# Minibinder mutations against a Lachnospiraceae nucleoside 2-deoxyribosyltransferase

The target is a nucleoside 2-deoxyribosyltransferase from a Lachnospiraceae bacterium, possibly represented here by a single domain. The site spans two of its helices and the adjoining strand and loops. A 66-residue minibinder meets this surface mainly through its own helices 2 and 3.

Target sequence: MKIYLAGSCGSDKRTIMQCIAKHLRKLGHEVYCPFELKIENAWDYPQEVWAQMVFNADLKALNEADLMVMITPGRVSTAGTNWEQGYAYARCKPIIVFQYTREAVSLMTYCGCTNFYNMDCGDVDNSPEGLAARIALLVKHCLSTDTVKMPTSLVLT

Starting binder sequence: QKASEELRRFQEELASLESIDDKADFMAEFTVYVLSGGHSDMSPEEQREFRRAVFKEETKYLDELP

The predicted pose of the binder on its target:
């Protein structure tokens, strides 16, 4: 499948996102990662031109995607990630959300998806690799089963 | 009916499944079960220990995926 992989681009979060993309590709998916986008001579462009190039590339990939996979910390998501979720929802694309913390989640994120999973188990030591492998496993399972929205504490906050 | 017994049953069923796809489906379903807190007979401490052990076991098989 063609997968649009959305999420925050922090240093630690980038490592998790890279691991997720690796595992999804290993399972045979074509994965678009906004943080892997390379623009030749990016330093030569005015910011406005560079931003438009990035937006156009991301939107094209999102239009072509069969599935959006969204990684969120919960309470604090980037504006870009939330915008991408809204767009995918309006385009009737399946949206699988993985929250990797126990923080409260926006009702728009929770209600605006097909499947919702909370990956934070408290005291479990989740390496980026281990977390990514389990996320890729759940994506594989979602493609063959009914929709799942975990009735977690996310609804109660 | 403790963490050890349920972990043994998980390991035995996982080992009995023939295909890697069947193992992956079982692990995914069990991961959802564990994350949802569906193991109600355990104390909170037992639940944490159980989750840790299950995820450790799953990691072994995840390395076997193609």
């Amino acid at each position: 499948m063609k997968i649009y992989l959305a999420g925050s681009c922090g240093s630690d979060k980038r490592t998790i996102m890279q691991c997720i993309a690796k595992h999804l590709r290993k399972l045979g998916h074509e994965v678009y990662c906004p943080f892997e986008l390379k623009i030749e001579n990016a330093w030569d462009y005015p910011q406005e031109v560079w931003a438009q190039m990035v937006f156009n590339a991301d939107l094209k990939a999102l239009n072509e995607a069969d599935l959006m996979v969204m990684i969120t910390p919960g309470r604090v998501s980037t504006a870009g990630t939330n915008w991408e979720q809204g767009y995918a929802y309006a385009r009737c694309k399946p949206i699988i959300v993985f929250q990797y913390t126990r923080e409260a989640v926006s009702l728009m994120t929770y209600c605006g998806c097909t499947n919702f999973y909370n990956m934070d188990c408290g005291d479990v030591d989740n390496s980026p690799e281990g977390l990514a492998a389990r996320i890729a496993l759940l994506v594989k399972h979602c493609l063959s089963t009914d929709t799942v929205k975990m009735p977690t504490s996310l609804v109660l906050t | 009916q403790k963490a050890s017994e349920e972990l043994r049953r998980f390991q035995e069923e996982l080992a009995s499944l023939e295909s890697i796809d069947d193992k992956a489906d079982f692990m995914a379903e069990f991961t959802v079960y564990v994350l949802s807190g569906g193991h109600s007979d355990m104390s909170p401490e037992e639940q944490r220990e159980f989750r840790r052990a299950v995820f450790k076991e799953e990691t072994k098989y995840l390395d076997e995926l193609p």

All structures and binding effects below are computed, and however plausible, none has been measured. Each round mutates the working design, the best binder so far, and is compared with it.

## The binder's tail and helical flanks

Round 1 builds the aspartate 63 to alanine variant from the starting design, and it is the stronger predicted binder. Near the end of helix 3, binder Asp63 only grazes target Lys26, whereas Ala63 hydrogen-bonds to it through the backbone. Binder Thr59 also gains contact with target Gly130. Alanine favors helices and may let this end settle closer. The variant becomes the working design.

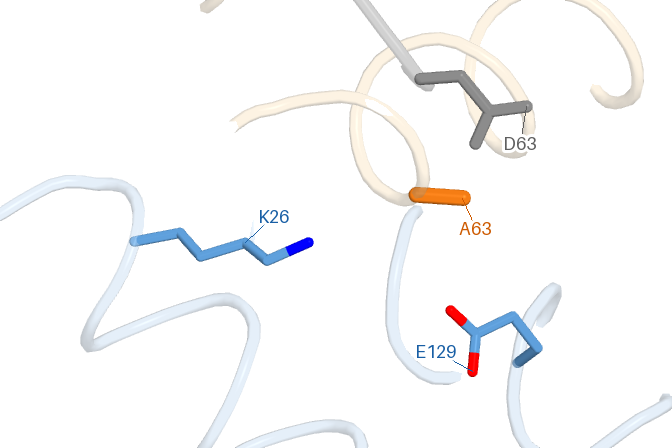
Aspartate 63 to alanine beside target Lys26 and Glu129, with the old side chain gray, the new one orange and target residues blue. Each close-up shows one of several predicted models, with close polar atoms joined by dashes; the description keeps to bonds found in a majority of the models.

With methionine 27 to leucine in round 2, predicted binding stays about where it was. Both hydrophobic side chains rest on target Leu137 from helix 2. Binder Glu58 and Tyr61 pick up contacts with target Arg134 and Leu137, respectively, while binder Thr59 leaves target Glu129 and Gly130 and the Ala63 hydrogen bond disappears. These shifts may offset each other. Met27 stays.

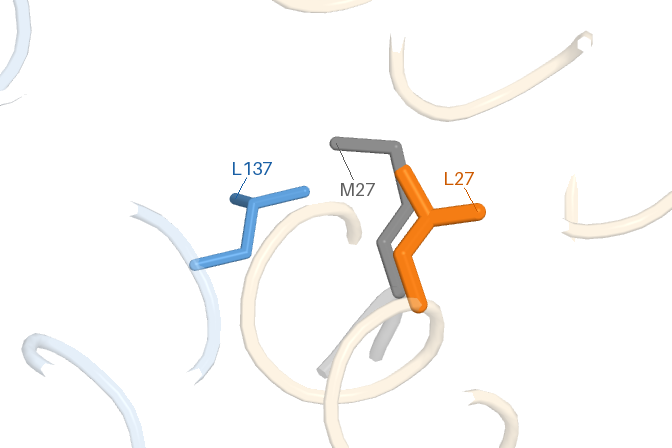
Methionine 27 to leucine beside target Leu137.

In round 3, leucine 65 to methionine is likely detrimental to binding. In the binder's tail, Leu65 lies against target Lys26 and forms a backbone hydrogen bond with it. Met65 merely brushes target Lys26 and Leu27, and binder Glu58 and Thr59 lose packing too. The more flexible side chain may hold the tail less firmly, and Leu65 is retained.

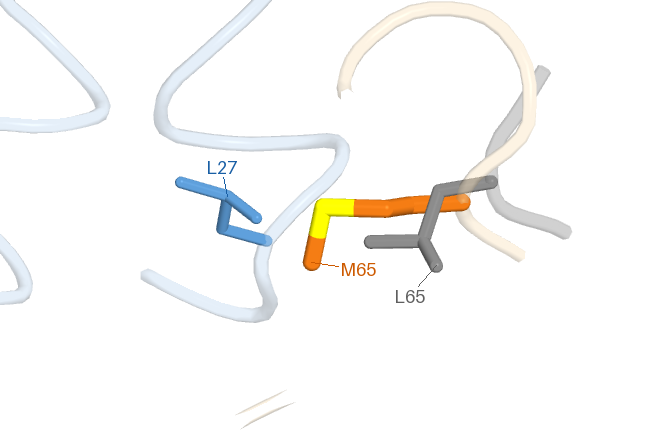
Leucine 65 to methionine beside target Leu27, with the old binder laid onto the new pose.

Round 4 assesses alanine 24 to valine, arginine 51 to tyrosine and leucine 65 to phenylalanine, and modelled binding is on par with the working design. Binder Val24 adds target Leu137 to the existing Lys140 contact, and Phe65 preserves both tail interactions with target Lys26. Tyr51 gives up arginine's packing on target Cys121, while binder Arg48 loses its salt bridge to target Asp123. The individual effects cannot be separated, and none of the mutations is kept.

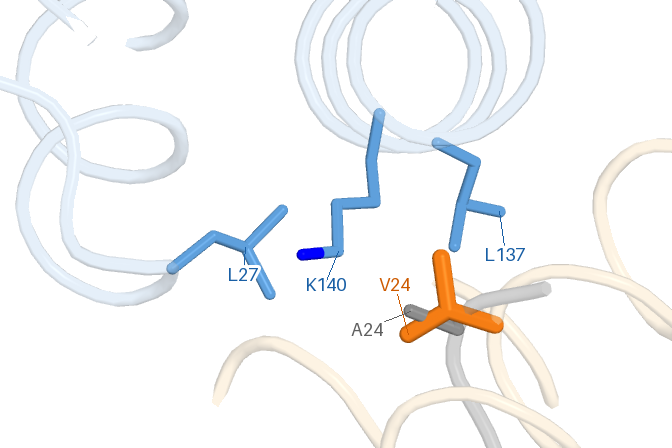
Alanine 24 to valine beside target Leu27, Leu137 and Lys140.

## The face of helix 3

Round 5 introduces leucine 62 to isoleucine, and predicted affinity worsens. Binder Leu62 nestles among target His23, Ala133 and Leu137, with a backbone hydrogen bond to target Lys26. Ile62 keeps all of this and also reaches target Leu27, so the contacts do not explain the decline. Branching next to the backbone may suit this helical position less well. Leu62 remains.

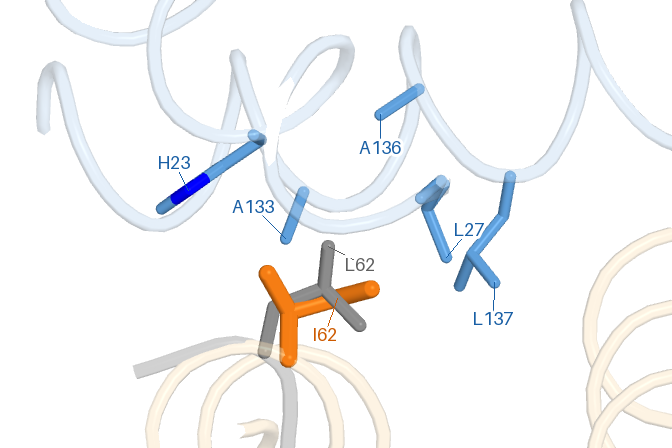
Leucine 62 to isoleucine among target His23, Leu27, Ala133, Ala136 and Leu137.

The round 6 variant combines aspartate 21 to glutamate, glutamate 29 to alanine and leucine 62 to valine, and it is the weaker predicted binder. Binder Glu21 adds a salt bridge to its contact with target Lys140, but Ala29 scarcely reaches target His141, which the longer glutamate leans on. Val62 keeps leucine's packing partners without the backbone hydrogen bond to target Lys26. Either shortened side chain could contribute, and the set is dropped.

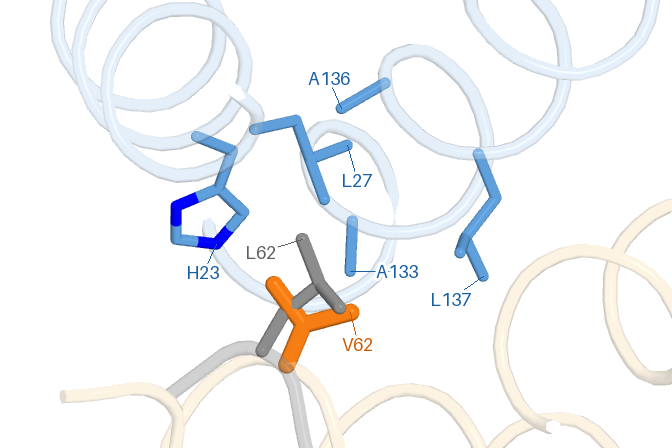
Leucine 62 to valine among target His23, Leu27, Ala133, Ala136 and Leu137.

When round 7 combines phenylalanine 55 to tyrosine, leucine 62 to glutamine and leucine 65 to glutamine, predicted binding gets far worse. Binder Phe55 ordinarily lies against target Cys121, Val124 and Arg134, with the two leucines farther toward the tail. The variant has no reliable placement on the target, so its contacts cannot be read. Adding polar groups at all these hydrophobic positions may undermine the interface. The working design is unchanged.

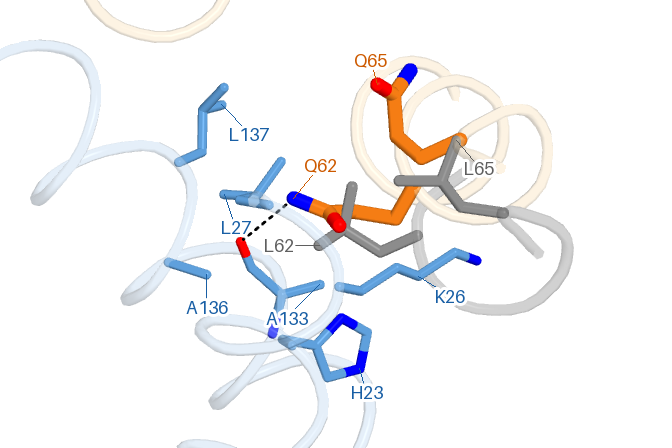
Leucine 62 to glutamine and leucine 65 to glutamine, with target His23, Lys26, Leu27, Ala133, Ala136 and Leu137.

Glutamate 58 to asparagine, in round 8, is expected to harm binding. Both binder residues touch target Leu137, but binder Thr59 loses its contact with target Gly130. Asparagine is shorter, uncharged and less favorable in a helix, any of which might unsettle this stretch. Glu58 is kept.

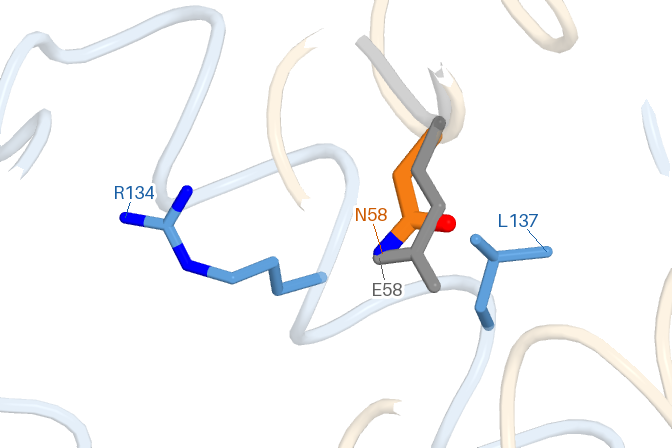
Glutamate 58 to asparagine beside target Arg134 and Leu137.

## The face of helix 2

Round 9 examines valine 32 to histidine, whose computed binding is far stronger than that of the working design. Binder Val32 hardly reaches target Tyr117 and Leu138. His32 hydrogen-bonds to target Tyr117 and packs against it, His141 and Val148. Binder Asp25 gains packing on target Lys140, and binder Leu35 trades target Met150 for Leu138, although binder Glu29 leaves target His141. The imidazole ring appears to fill spare room while supplying a polar partner for the tyrosine. His32 joins the working design.

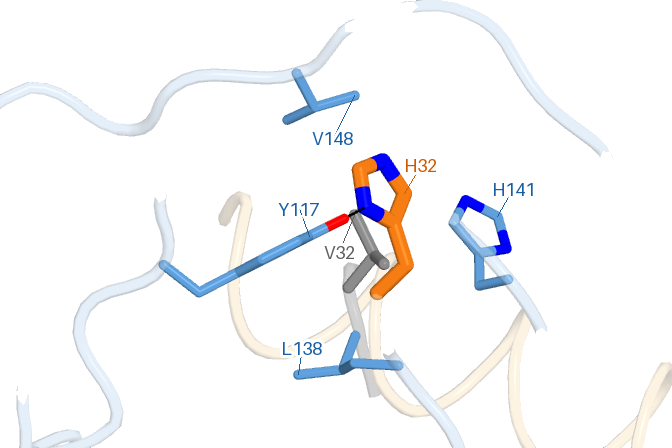
Valine 32 to histidine among target Tyr117, Leu138, His141 and Val148.

Round 10 brings alanine 24 to glycine, aspartate 25 to glutamine and leucine 65 to glutamine, and predicted affinity falls sharply. Beforehand, binder Ala24 and Asp25 both contact target Lys140, the aspartate through a salt bridge, and binder Leu65 meets target Lys26. The variant's position on the target is too uncertain to interpret. Glycine could loosen helix 2, while the glutamines remove a complementary charge and a hydrophobic contact. All are discarded.

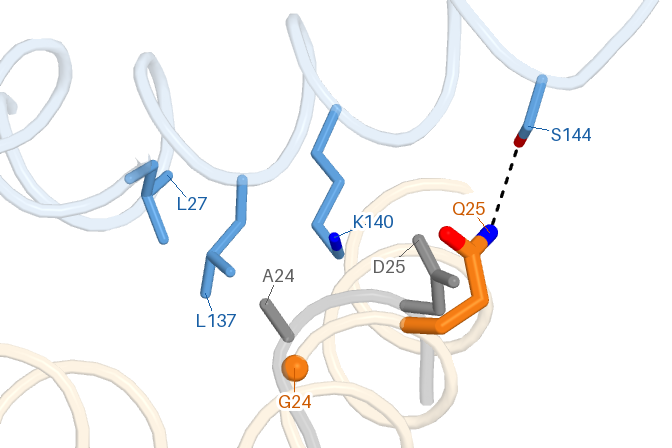
Aspartate 25 to glutamine and alanine 24 to glycine, with target Leu27, Leu137, Lys140 and Ser144.

## The two helices and the edges of the site

The round 11 variant carries leucine 62 to valine alone, and it is by far the weaker predicted binder. In the current working design, binder Leu62 also touches target Leu27. Val62 loses that contact while keeping the others, including the backbone hydrogen bond. Shorter reach may matter, but isoleucine reaches Leu27 and also falls short in round 5, suggesting a preference for leucine's particular shape. Leu62 stays.

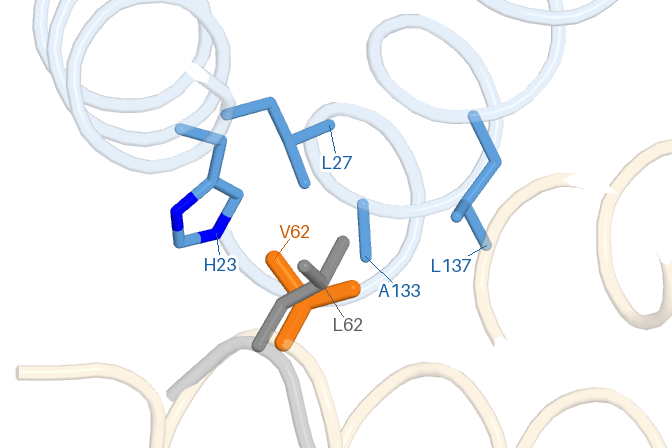
Leucine 62 to valine among target His23, Leu27, Ala133 and Leu137.

As for aspartate 21 to glutamate alone, in round 12, modelled binding is essentially unchanged. Binder Asp21 forms a salt bridge with target Lys140, whereas Glu21 makes only glancing contact. The bridge seems dispensable, perhaps because binder Asp25 pairs with the same lysine. Asp21 is retained.

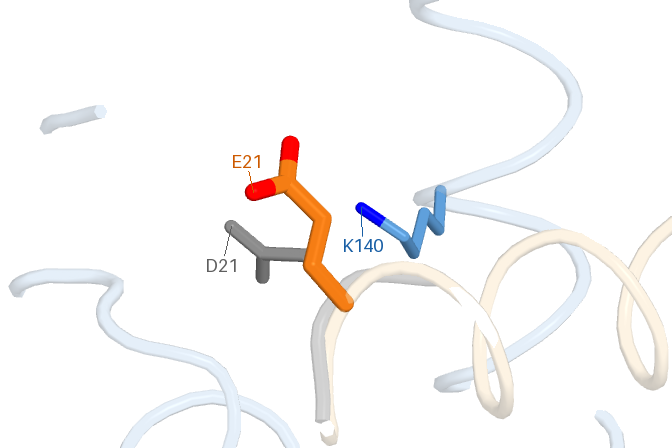
Aspartate 21 to glutamate beside target Lys140.

In round 13, alanine 24 to leucine, glutamate 49 to glutamine and glutamate 58 to asparagine are together likely to weaken binding. Binder Leu24 extends to target Leu27 while keeping Lys140. Position 49 has no lasting target contact in either form, and Asn58 still touches target Leu137. Binder Thr59 gains target Ala133, and binder Arg48 loses packing on target Asp123. Asn58 is a plausible cause, given its effect alone in round 8. The set is not adopted.

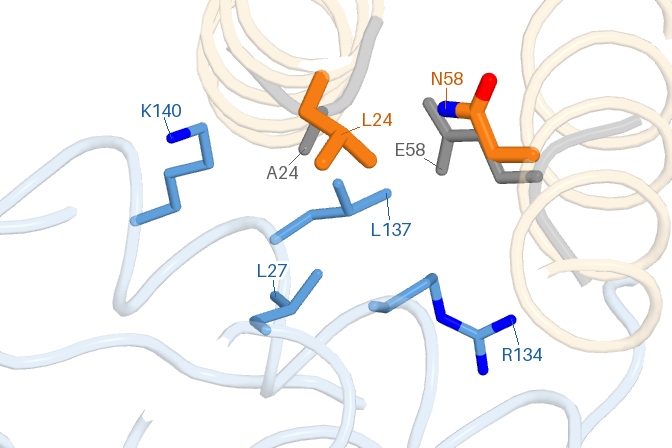
Alanine 24 to leucine and glutamate 58 to asparagine, with target Leu27, Arg134, Leu137 and Lys140.

Round 14 assesses isoleucine 20 to valine, threonine 59 to valine and leucine 62 to glutamine, and computed binding is much weaker than that of the working design. Binder Val20 loses isoleucine's faint contact with target Leu27, and Val59 lacks threonine's packing on target Glu129. Gln62 gains hydrogen bonds to target His23 and the Ala133 backbone but leaves Leu27. Binder His32 also loses packing on target Tyr117, and the Ala63 hydrogen bond disappears. The new bonds may not repay the cost of placing an amide in a largely hydrophobic pocket, though no mutation is isolated here. None is kept.

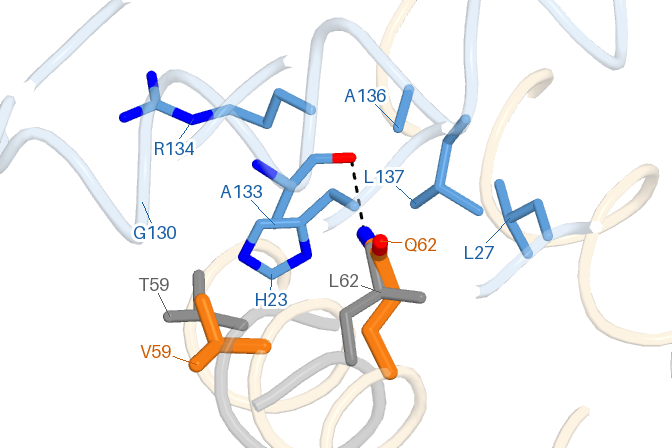
Leucine 62 to glutamine and threonine 59 to valine, with target His23, Leu27, Gly130, Ala133, Arg134, Ala136 and Leu137.

Round 15 makes arginine 51 to glutamate, and predicted affinity is roughly maintained. Binder Arg51 rests on target Cys121, while Glu51 only skims target Val124. Binder Arg48 shifts from target Asp123 to Val124, and binder Leu35 loses target Cys121 and Leu138. Tolerance of a charge reversal suggests that position 51 contributes little. Arg51 stays.

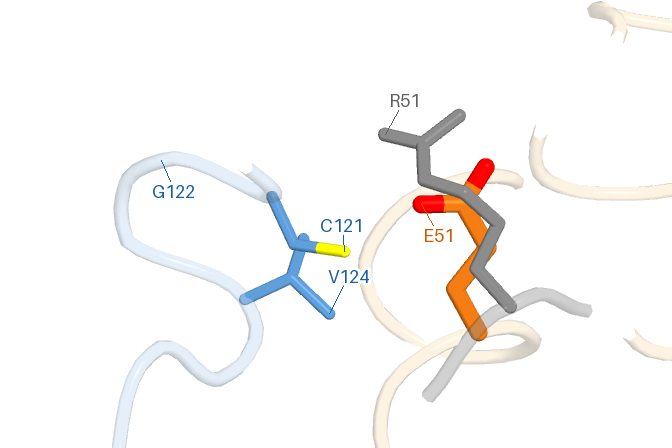
Arginine 51 to glutamate beside target Cys121, Gly122 and Val124.

The round 16 variant combines alanine 24 to leucine, leucine 35 to isoleucine and serine 40 to proline, and it is the stronger predicted binder. Binder Leu24 again reaches target Leu27. Ile35 keeps target Met119, Cys121 and Leu138 and adds Tyr117. Pro40, like the serine it replaces, makes no persistent target contact, but it may stiffen its loop. Binder Ala28 gains target Lys140, while binder Arg51 and Leu65 lose some packing. Broader hydrophobic coverage could explain the gain, although the credit cannot be divided. All three mutations are carried forward.

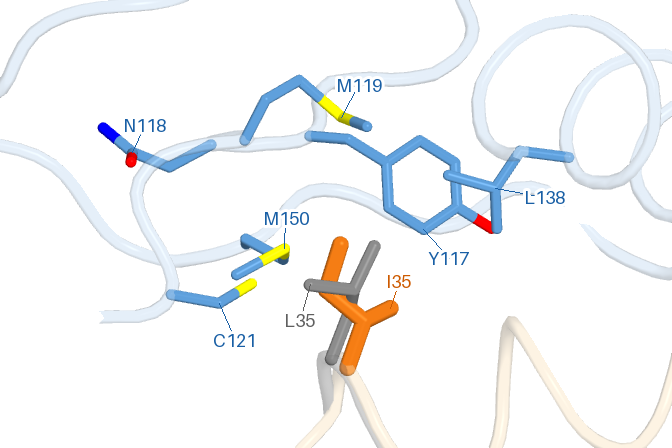
Leucine 35 to isoleucine among target Tyr117, Asn118, Met119, Cys121, Leu138 and Met150.

## The whole interface

The round 16 design is the best overall, with a confidently modelled interface and far stronger predicted binding than the start. It carries Leu24, His32, Ile35, Pro40 and Ala63.

Final binder sequence: QKASEELRRFQEELASLESIDDKLDFMAEFTHYVISGGHPDMSPEEQREFRRAVFKEETKYLAELP

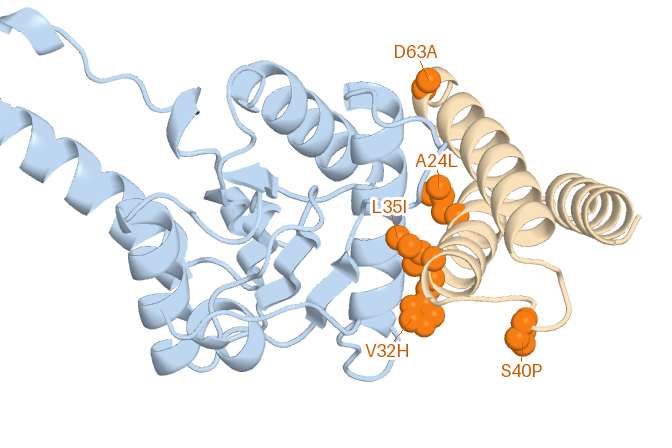
The final complex, with the target pale blue, the binder pale orange and side chains that differ from the start as orange spheres.

On binder helix 2, the predictions favor histidine at 32, where it can pack and hydrogen-bond against target Tyr117. They also favor leucine at 24, against target Leu27 and Lys140, and isoleucine at 35, against target Tyr117, Met119, Cys121 and Leu138, though only as a set with Pro40. Acidic Asp25 complements target Lys140.

On helix 3 and the tail, they favor leucine at 62 among target His23, Ala133 and Leu137, glutamate at 58 and alanine at 63, with the backbone hydrogen-bonded to target Lys26. Leu65 supports that contact, and Phe55 covers target Cys121, Val124 and Arg134, although it is never varied alone. Binder positions 21, 27 and 51 tolerate the single mutations tried.

The predictions argue against isoleucine or valine at binder position 62, asparagine at 58 and methionine at 65. They also disfavor every combination tried with glutamine at 62 or 65, even when it offers additional hydrogen bonds.